# Reading an antibody interface on HypA

The surface this antibody Fv covers is a patchwork: a strand running into a glycine-rich loop, with helical residues alongside, offering exposed backbone, hydrophobic side chains and several glutamates. It belongs to HypA, the hydrogenase maturation nickel metallochaperone of Candidatus Desantisbacteria. All structures and binding effects here are computed rather than measured, and they may be mistaken.

Target sequence: MHEIGIAKGILKKALELATSSKKSKKVIKIKVKAGIGEMIIGDSLQFAFSRLAKGTAAAGAEIELEEFEGVGISIESVELEE

Starting design: VH: QVQLVQSGAEVKKPGSSVKVSCKASGGTFSNSLISWVRQAPGQGLEWMGWINTSNGKANYAQKFQGRVIITADESSNTAYMELNSLKSEDTAVYYCAKHQLEPDGFHDGYTVTALDIWGQGTMVTVSS VL: DIVLTQTPLSLPVSLGDQASISCRSSQSLKNSNGDTNLHWYLQKPGQSPKLLIYKVSERHSGVPDRFSGSGSGTDFTLKISRVEAEDLGVYFCSQLPRRLRTTFGAGTKLELK

This is the structural model for those sequences.
């Protein structure tokens, strides 16, 4: 499933950012910018992400999807607890 | 330079199907948005749909939904447009064209703009 | 869907004339990043369309500076300061709305008087 692969990439990057300090921080929200040409379904992406994130610092994190008139997917920001 | 080379002209009977190919050469096909546009004799341009070559997902104009299938094979740098249940009104030149991409301030994102590169066109004639 | 209305549909000219072609959209063409995705193409007899102007006023590579585009909101104009024989053909405006579903104007045929 296309969204599963995208969710894996998002999770990996979010965890890298969450562990960049000496202490791991919990991931609360991930803002993702995605081109409309990627044809991503936001609820499907959130569902796939939530399943993959179980047991990680990103468990329960919300994916906030912002679309633009283009192609490509990137993390705009990661909101960490504390 | 990327060039788009299309398959040759076809003569078809009503009710049949046609599949037109569009091969990219001289450049990358990856992460491309490819549109299909047709032009009936003496008429204007009509957008049929696009395909994202990186993920194989296609979006269709409402008029063609259910009759058109657009696919791509990234390993061969080729896109395809199949039009089913042909009618005489489908007689046209069919073009593939590649969208211009511009960086939009994302590290990995691009905005989609105009159709920069066009294939030479494929004449499809539907007659009894 | 957005409708693009071109005027005139036929524009007879003499070589050396200034030419002006209008494209009006049924809705604003401004996208989420503030760009206006209104484009112009020329189709010469027997050829595929070629991009002339993108995003209202940006000349595509190799397009002579006698071609200029302008406009905002719903009203757009393509101007040719001095028509040459190679400029004859059909001009199409086109737009790319937020859902990336391209539409075209009906075309304007630039032809000799």
């Amino acid at each position: 499933m296309h969204e599963i692969g995208i969710a894996k990439g998002i999770l990996k990057k979010a965890l890298e950012l969450a562990t960049s300090s000496k202490k791991s921080k919990k991931v609360i929200k991930i803002k993702v910018k995605a081109g409309i040409g990627e044809m991503i379904i936001g609820d499907s992406l959130q569902f796939a992400f939530s399943r993959l994130a179980k047991g990680t610092a990103a468990a329960g994190a919300e994916i906030e999807l912002e679309e633009f008139e283009g192609v490509g997917i990137s993390i705009e920001s990661v909101e960490l607890e504390e | 330079q990327v060039q788009l080379v299309q398959s040759g002209a076809e003569v078809k009977k009503p009710g049949s199907s046609v599949k037109v190919s569009c091969k990219a050469s001289g450049g990358t096909f990856s992460n491309s948005l490819i549109s299909w546009v047709r032009q009936a004799p003496g008429q204007g341009l009509e957008w049929m749909g696009w395909i994202n070559t990186s993920n194989g997902k296609a979006n269709y104009a409402q008029k063609f939904q259910g009759r058109v299938i657009i696919t791509a094979d990234e390993s061969s740098n080729t896109a395809y447009m199949e039009l089913n249940s042909l009618k005489s009104e489908d007689t046209a030149v069919y073009y593939c064209a590649k969208h211009q991409l511009e960086p939009d301030g994302f590290h990995d994102g691009y905005t989609v703009t105009a159709l920069d590169i066009w294939g030479q066109g494929t004449m499809v004639t539907v007659s009894s | 869907d957005i409708v693009l209305t071109q005027t005139p549909l036929s524009l007879p000219v003499s070589l050396g004339d200034q030419a002006s072609i209008s494209c009006r959209s049924s809705q604003s063409l401004k996208n989420s990043n503030g760009d206006t995705n209104l484009h112009w193409y020329l189709q010469k007899p027997g050829q595929s369309p070629k991009l002339l102007i993108y995003k209202v006023s940006e000349r595509h590579s190799g397009v002579p500076d006698r071609f200029s585009g302008s406009g905002s909101g719903t009203d757009f104009t393509l101007k040719i300061s001095r028509v040459e024989a190679e400029d004859l053909g059909v001009y199409f405006c086109s737009q790319l709305p937020r859902r990336l579903r391209t539409t075209f104007g009906a075309g304007t045929k630039l032809e000799l008087k």

Numbering is sequential along each chain. Binder residues are marked heavy or light, and all others are the target's.

At the start, heavy CDR-H2 covers the target's His2 and its Gly37 to Met39 stretch. Heavy CDR-H3 lies along Phe68 to Val71, while light CDR-L1 and CDR-L3 gather around Glu69, with CDR-L3 also reaching Ile36 and Glu67. Each step modifies the running best and is compared with it.

## 1. Heavy L101W

Problem: What happens when heavy L101W puts a large aromatic ring into CDR-H3?

Solution: The variant is predicted to bind far worse. Heavy Leu101 rests against the target's Val71, but with tryptophan the complex cannot be reliably placed. The rigid indole probably needs more room than this site offers, and leucine stays.

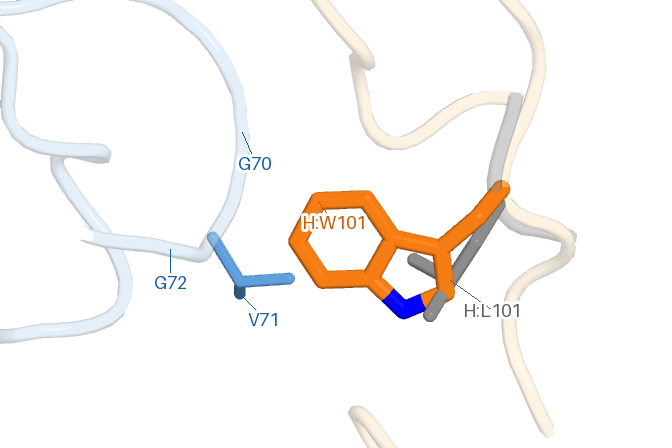
Heavy L101W, laid onto the earlier pose near target Gly70, Val71 and Gly72, with the old side chain gray, the new one orange and target residues blue. The close-ups each come from a single predicted structure, whose polar contacts are dashed; some don't hold up in repeat predictions, and the text doesn't count them.

## 2. Heavy F106L

Problem: Further along CDR-H3, how does heavy F106L, an aliphatic side chain for an aromatic one, fare?

Solution: It is predicted to be harmless, with no clear gain. Heavy Phe106 touches the target's Lys33 and Phe68, whereas leucine keeps only Lys33. The contact between the rings seems dispensable, and the running best is unchanged.

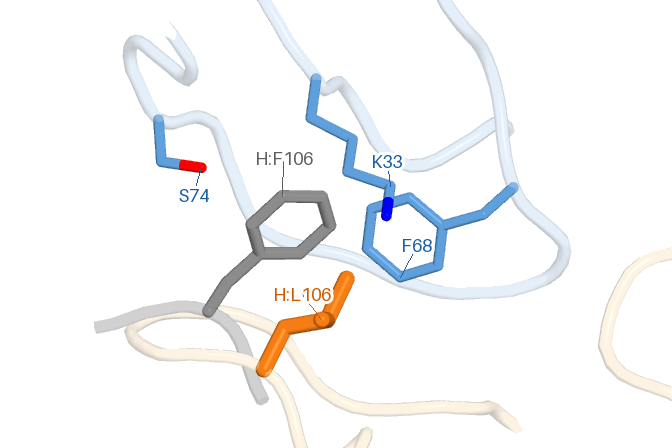
Heavy F106L beside target Lys33, Phe68 and Ser74.

## 3. Heavy F106Y

Problem: And what if heavy F106Y keeps the ring and adds a hydroxyl?

Solution: Again the calculation finds little difference. Tyrosine holds no lasting contact with the target, giving up both Lys33 and Phe68, which suggests that this position contributes little. Heavy Phe106 remains.

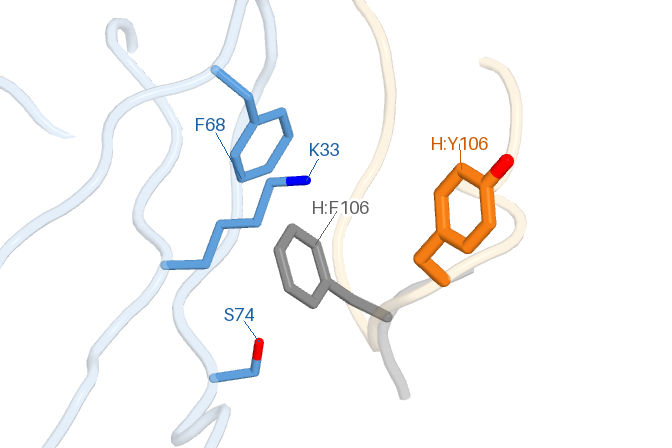
Heavy F106Y beside target Lys33, Phe68 and Ser74.

## 4. Light N31E/R98K

Problem: Light N31E/R98K adds an acid to CDR-L1 and exchanges one base for another in CDR-L3. What follows?

Solution: The pair is strongly disfavored by the calculation. Both original residues lie against the target's Glu69, and the variant has no dependable binding geometry. A new carboxylate could repel Glu69, and lysine lacks arginine's broad, flat tip. Either could be responsible, and neither is kept.

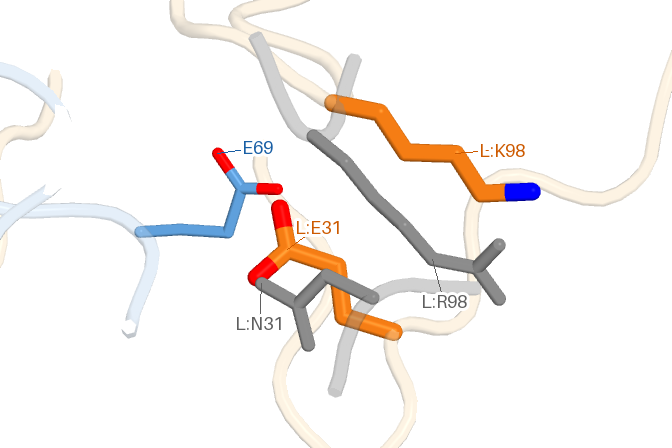
Light N31E/R98K around target Glu69.

## 5. Heavy T111H

Problem: What does heavy T111H do by bringing an imidazole into CDR-H3?

Solution: This replacement is predicted to be helpful and enters the running best. Heavy Thr111 only grazes the target's Phe68, Glu69 and Gly70, while histidine settles against Phe68. Heavy Asp104 loses its own contact with that ring, but a flat imidazole is plausibly the better partner for a phenyl group.

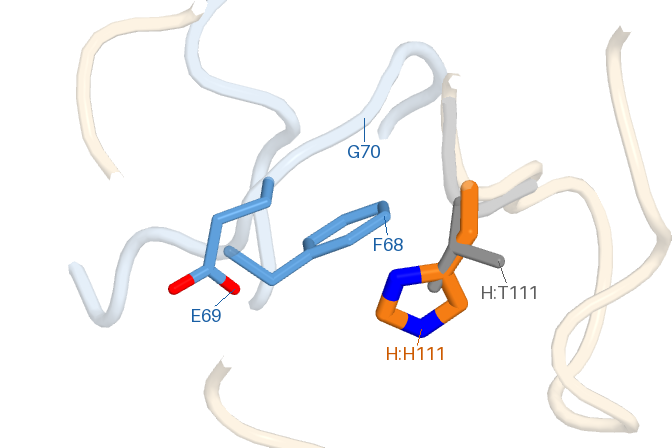
Heavy T111H near target Phe68, Glu69 and Gly70.

## 6. Heavy S54Y/V112I

Problem: Heavy S54Y/V112I enlarges one side chain in CDR-H2 and another in CDR-H3. How does the design respond?

Solution: It is predicted to bind worse, so both replacements are dropped. Heavy Ser54 brushes the target's Glu38, and tyrosine finds no stable partner. Heavy Ile112 keeps valine's backbone hydrogen bond to Glu69 and its contact with Gly70, and also reaches Val71.

Elsewhere, light Arg99 loses its packing against Ile36 and its salt bridge to Glu67. That may outweigh the local gain, though we cannot tell which replacement causes it.

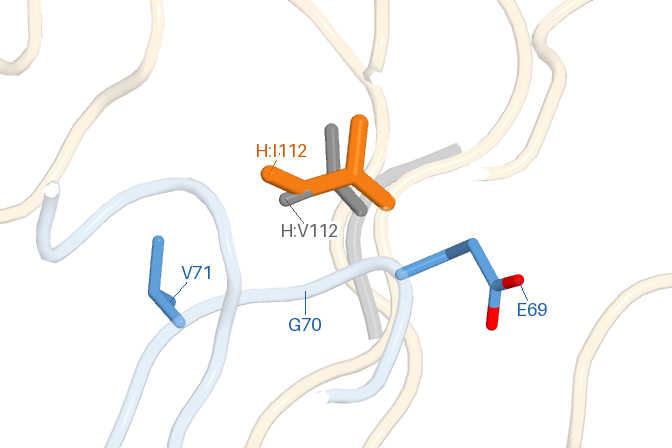
Heavy V112I beside target Glu69, Gly70 and Val71.

## 7. Heavy N59S

Problem: What comes of shortening a polar CDR-H2 side chain with heavy N59S?

Solution: The change is computed to be unfavorable. In the running best, heavy Asn59 leans on the target's Met39, and serine appears too short to do so. Even a polar residue can supply useful packing, and asparagine is retained.

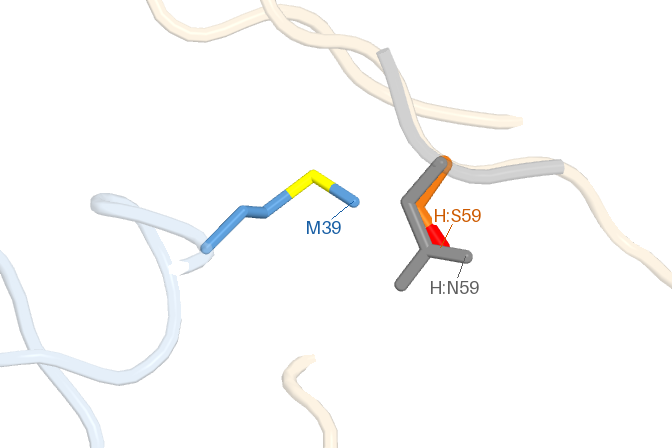
Heavy N59S next to target Met39.

## 8. Heavy N55L/Y110E

Problem: Heavy N55L/Y110E makes a CDR-H2 position hydrophobic and a CDR-H3 position acidic. What is the effect?

Solution: The combination is predicted to be very harmful and is discarded. Heavy Asn55 touches and hydrogen bonds to the target's His2 and also bonds to the Glu38 backbone, while heavy Tyr110 pairs its backbone with that of Val71. The variant yields no trustworthy pose. Leucine cannot make the amide's bonds, and glutamate adds charge near an acidic patch, but their shares of the blame are unknown.

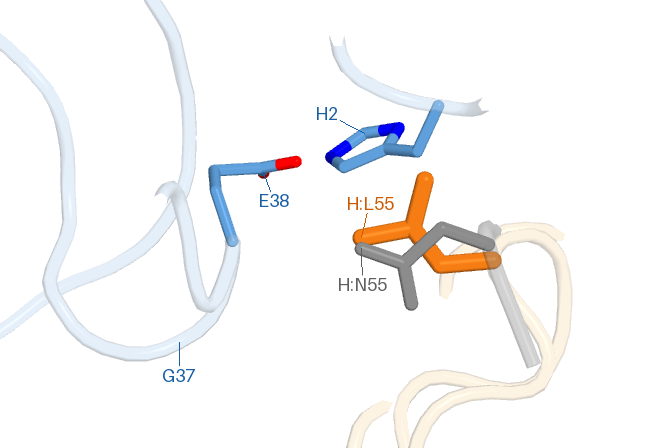
Heavy N55L, laid onto the earlier pose near target His2, Gly37 and Glu38.

## 9. Heavy N55D/D108F

Problem: What about heavy N55D/D108F, which adds an acid to CDR-H2 and swaps one for a ring in CDR-H3?

Solution: Predicted binding is much worse, and the running best stands. Heavy Asp55 gives up asparagine's hydrogen bonds and sits close to the like charge of the target's Glu38. Heavy Phe108 packs against Ser74, where aspartate only skimmed Val71, Gly72 and Ile73. Light Arg99 again lets go of Ile36 and Glu67. Repulsion is a plausible cause, but this pair alone cannot establish it.

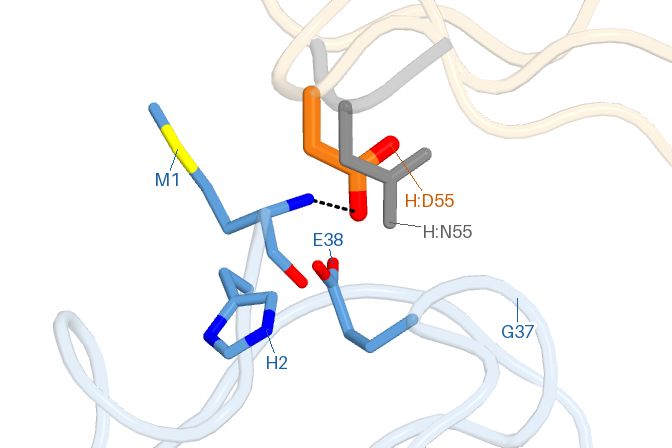
Heavy N55D among target Met1, His2, Gly37 and Glu38.

## 10. Light T36D/P97V

Problem: Light T36D/P97V places an acid in CDR-L1 and removes a proline from CDR-L3. How does that turn out?

Solution: The calculation favors the pair, and both are carried forward. Light position 36 has no persistent target contact before or after, and light position 97 stays at the fringe of Glu69. The new contact lies elsewhere, as heavy Tyr110 now packs against the target's Val71. The loops may have settled differently, but the local contacts do not explain the gain, and neither replacement can claim it alone.

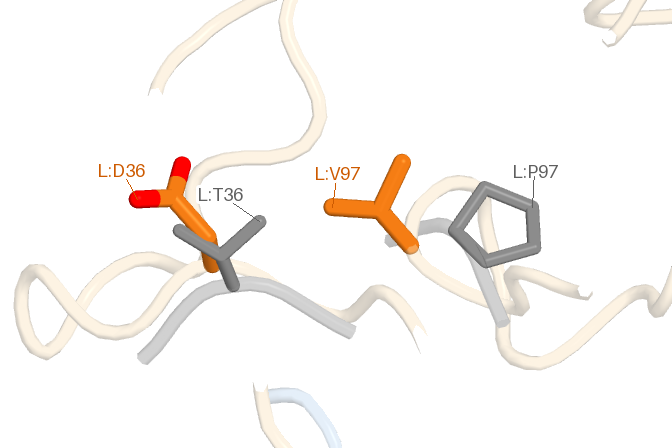
Light T36D/P97V, with no target residue close enough to be drawn.

## 11. Heavy N55D

Problem: What does heavy N55D do on its own?

Solution: Alone, it is computed to be highly unfavorable. Heavy Asn55 hydrogen bonds to the backbone of the target's Glu38, and with aspartate no convincing pose emerges. The two side chains have nearly the same shape, so the likely trouble is a lost hydrogen bond donor and a negative charge beside Glu38. Asparagine stays, and its loss could be enough to account for step 9.

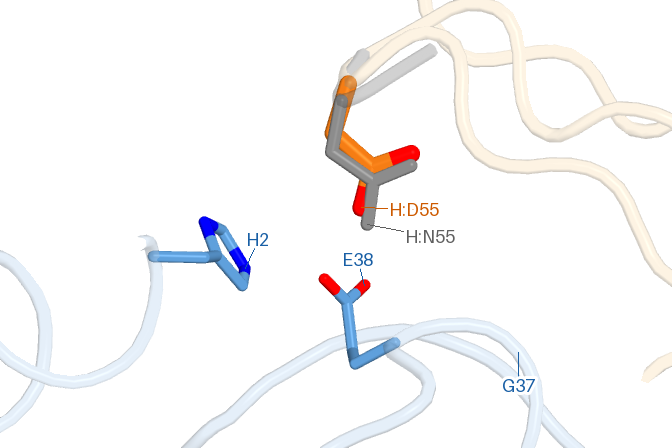
Heavy N55D near target His2, Gly37 and Glu38.

## 12. Light S32R

Problem: How does light S32R, a long, positive side chain in CDR-L1, perform?

Solution: It is predicted to be harmful and is left behind. Light Ser32 hydrogen bonds to the target's Glu69 through both its backbone and its side chain, whereas arginine makes no sustained contact. Light Asn31 also slips off Glu69, and heavy His111 off Phe68. Opposite charge evidently cannot substitute for a small residue that fits.

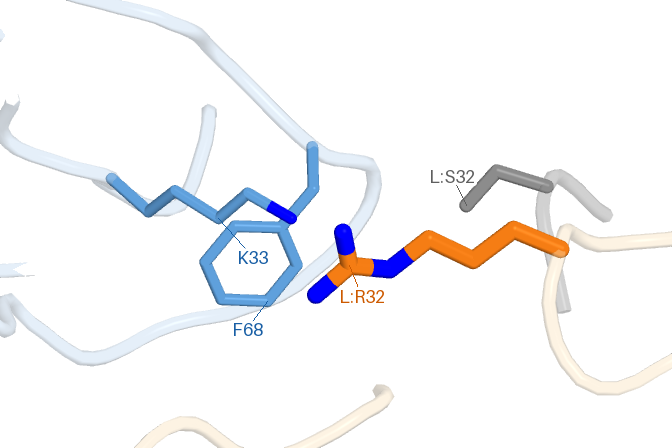
Light S32R, with the old binder laid onto the new pose, near target Lys33 and Phe68.

## 13. Heavy Y110I

Problem: Heavy Y110I trades a CDR-H3 ring for a branched aliphatic group. What is the result?

Solution: The design is predicted to bind much worse, so tyrosine is kept. Isoleucine preserves both the backbone hydrogen bond and the packing with the target's Val71, but heavy Leu101 loses its hold on that residue. The ring may help organize the loop, although the contacts only partly explain so large a drop.

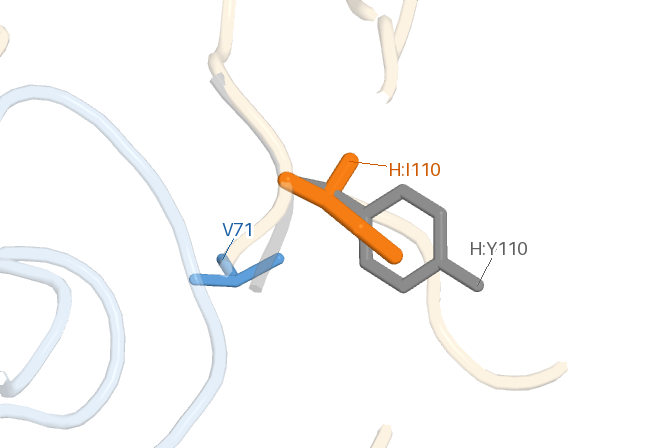
Heavy Y110I beside target Val71.

## 14. Heavy N52S

Problem: Back in CDR-H2, what happens when heavy N52S replaces an amide with a hydroxyl?

Solution: The calculation disfavors it. Heavy Asn52 hydrogen bonds to the backbone of the target's Gly37, which the shorter serine scarcely reaches. Heavy Lys57 gains a bond to the Met39 backbone, apparently too little to compensate, and asparagine remains.

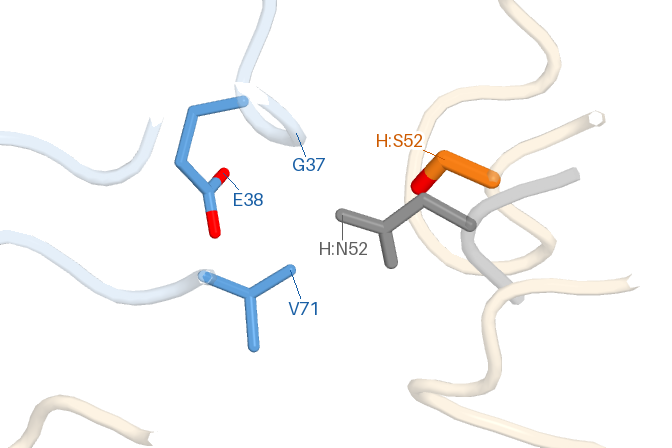
Heavy N52S near target Gly37, Glu38 and Val71.

## 15. Heavy G109L

Problem: What follows when heavy G109L gives a CDR-H3 glycine a hydrophobic side chain?

Solution: The replacement is computed to be favorable and joins the running best. Heavy Gly109 makes only glancing contact with the target's Phe68, Val71 and Gly72. Leucine nestles against Lys33, Phe68, Gly72, Ile73 and Ser74, probably filling space that glycine leaves empty.

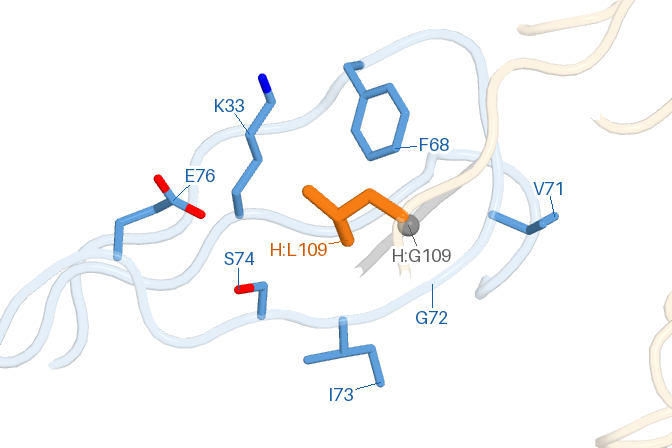
Heavy G109L among target Lys33, Phe68, Val71, Gly72, Ile73 and Ser74.

## What the target wants

The best design overall carries heavy G109L/T111H and light T36D/P97V. It is predicted to bind far better than the start, with a confidently modelled interface.

Final design: VH: QVQLVQSGAEVKKPGSSVKVSCKASGGTFSNSLISWVRQAPGQGLEWMGWINTSNGKANYAQKFQGRVIITADESSNTAYMELNSLKSEDTAVYYCAKHQLEPDGFHDLYHVTALDIWGQGTMVTVSS VL: DIVLTQTPLSLPVSLGDQASISCRSSQSLKNSNGDDNLHWYLQKPGQSPKLLIYKVSERHSGVPDRFSGSGSGTDFTLKISRVEAEDLGVYFCSQLVRRLRTTFGAGTKLELK

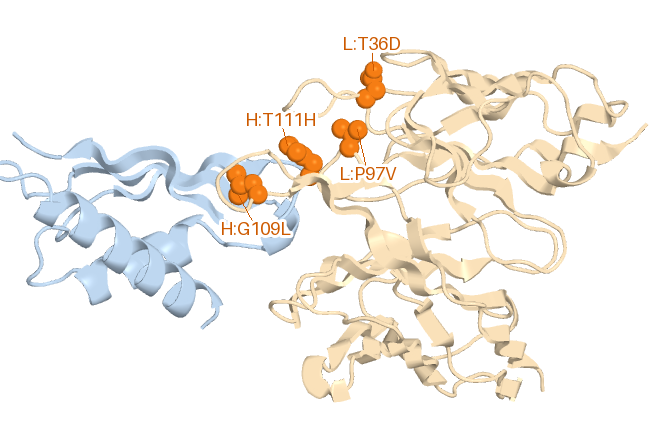
The whole final complex, with the target pale blue, the binder pale orange and side chains that differ from the start as orange spheres.

Along the target's Phe68 to Ser74 stretch, the predictions favor close packing from leucine at heavy 101 and 109, tyrosine at heavy 110 and histidine at heavy 111. Heavy Tyr110 and Val112 also pair with the target backbone, while heavy 106 tolerates leucine or tyrosine.

At Gly37 and Glu38, they favor neutral amides at heavy 52 and 55 that can bond to backbone, with heavy Trp50, Lys57 and Asn59 covering Met39. On the light chain, they favor a small hydrogen-bonding serine at 32 facing Glu69, flanked by light Asn31 and Leu100, with light Arg99 keeping its salt bridge to Glu67.

They argue against an acid at heavy 55, extra bulk at heavy 101 or light 32, shorter side chains at heavy 52 or 59, and loss of the ring at heavy 110. Added bulk is favored where a residue only skims the target and has room to grow without disturbing these anchors.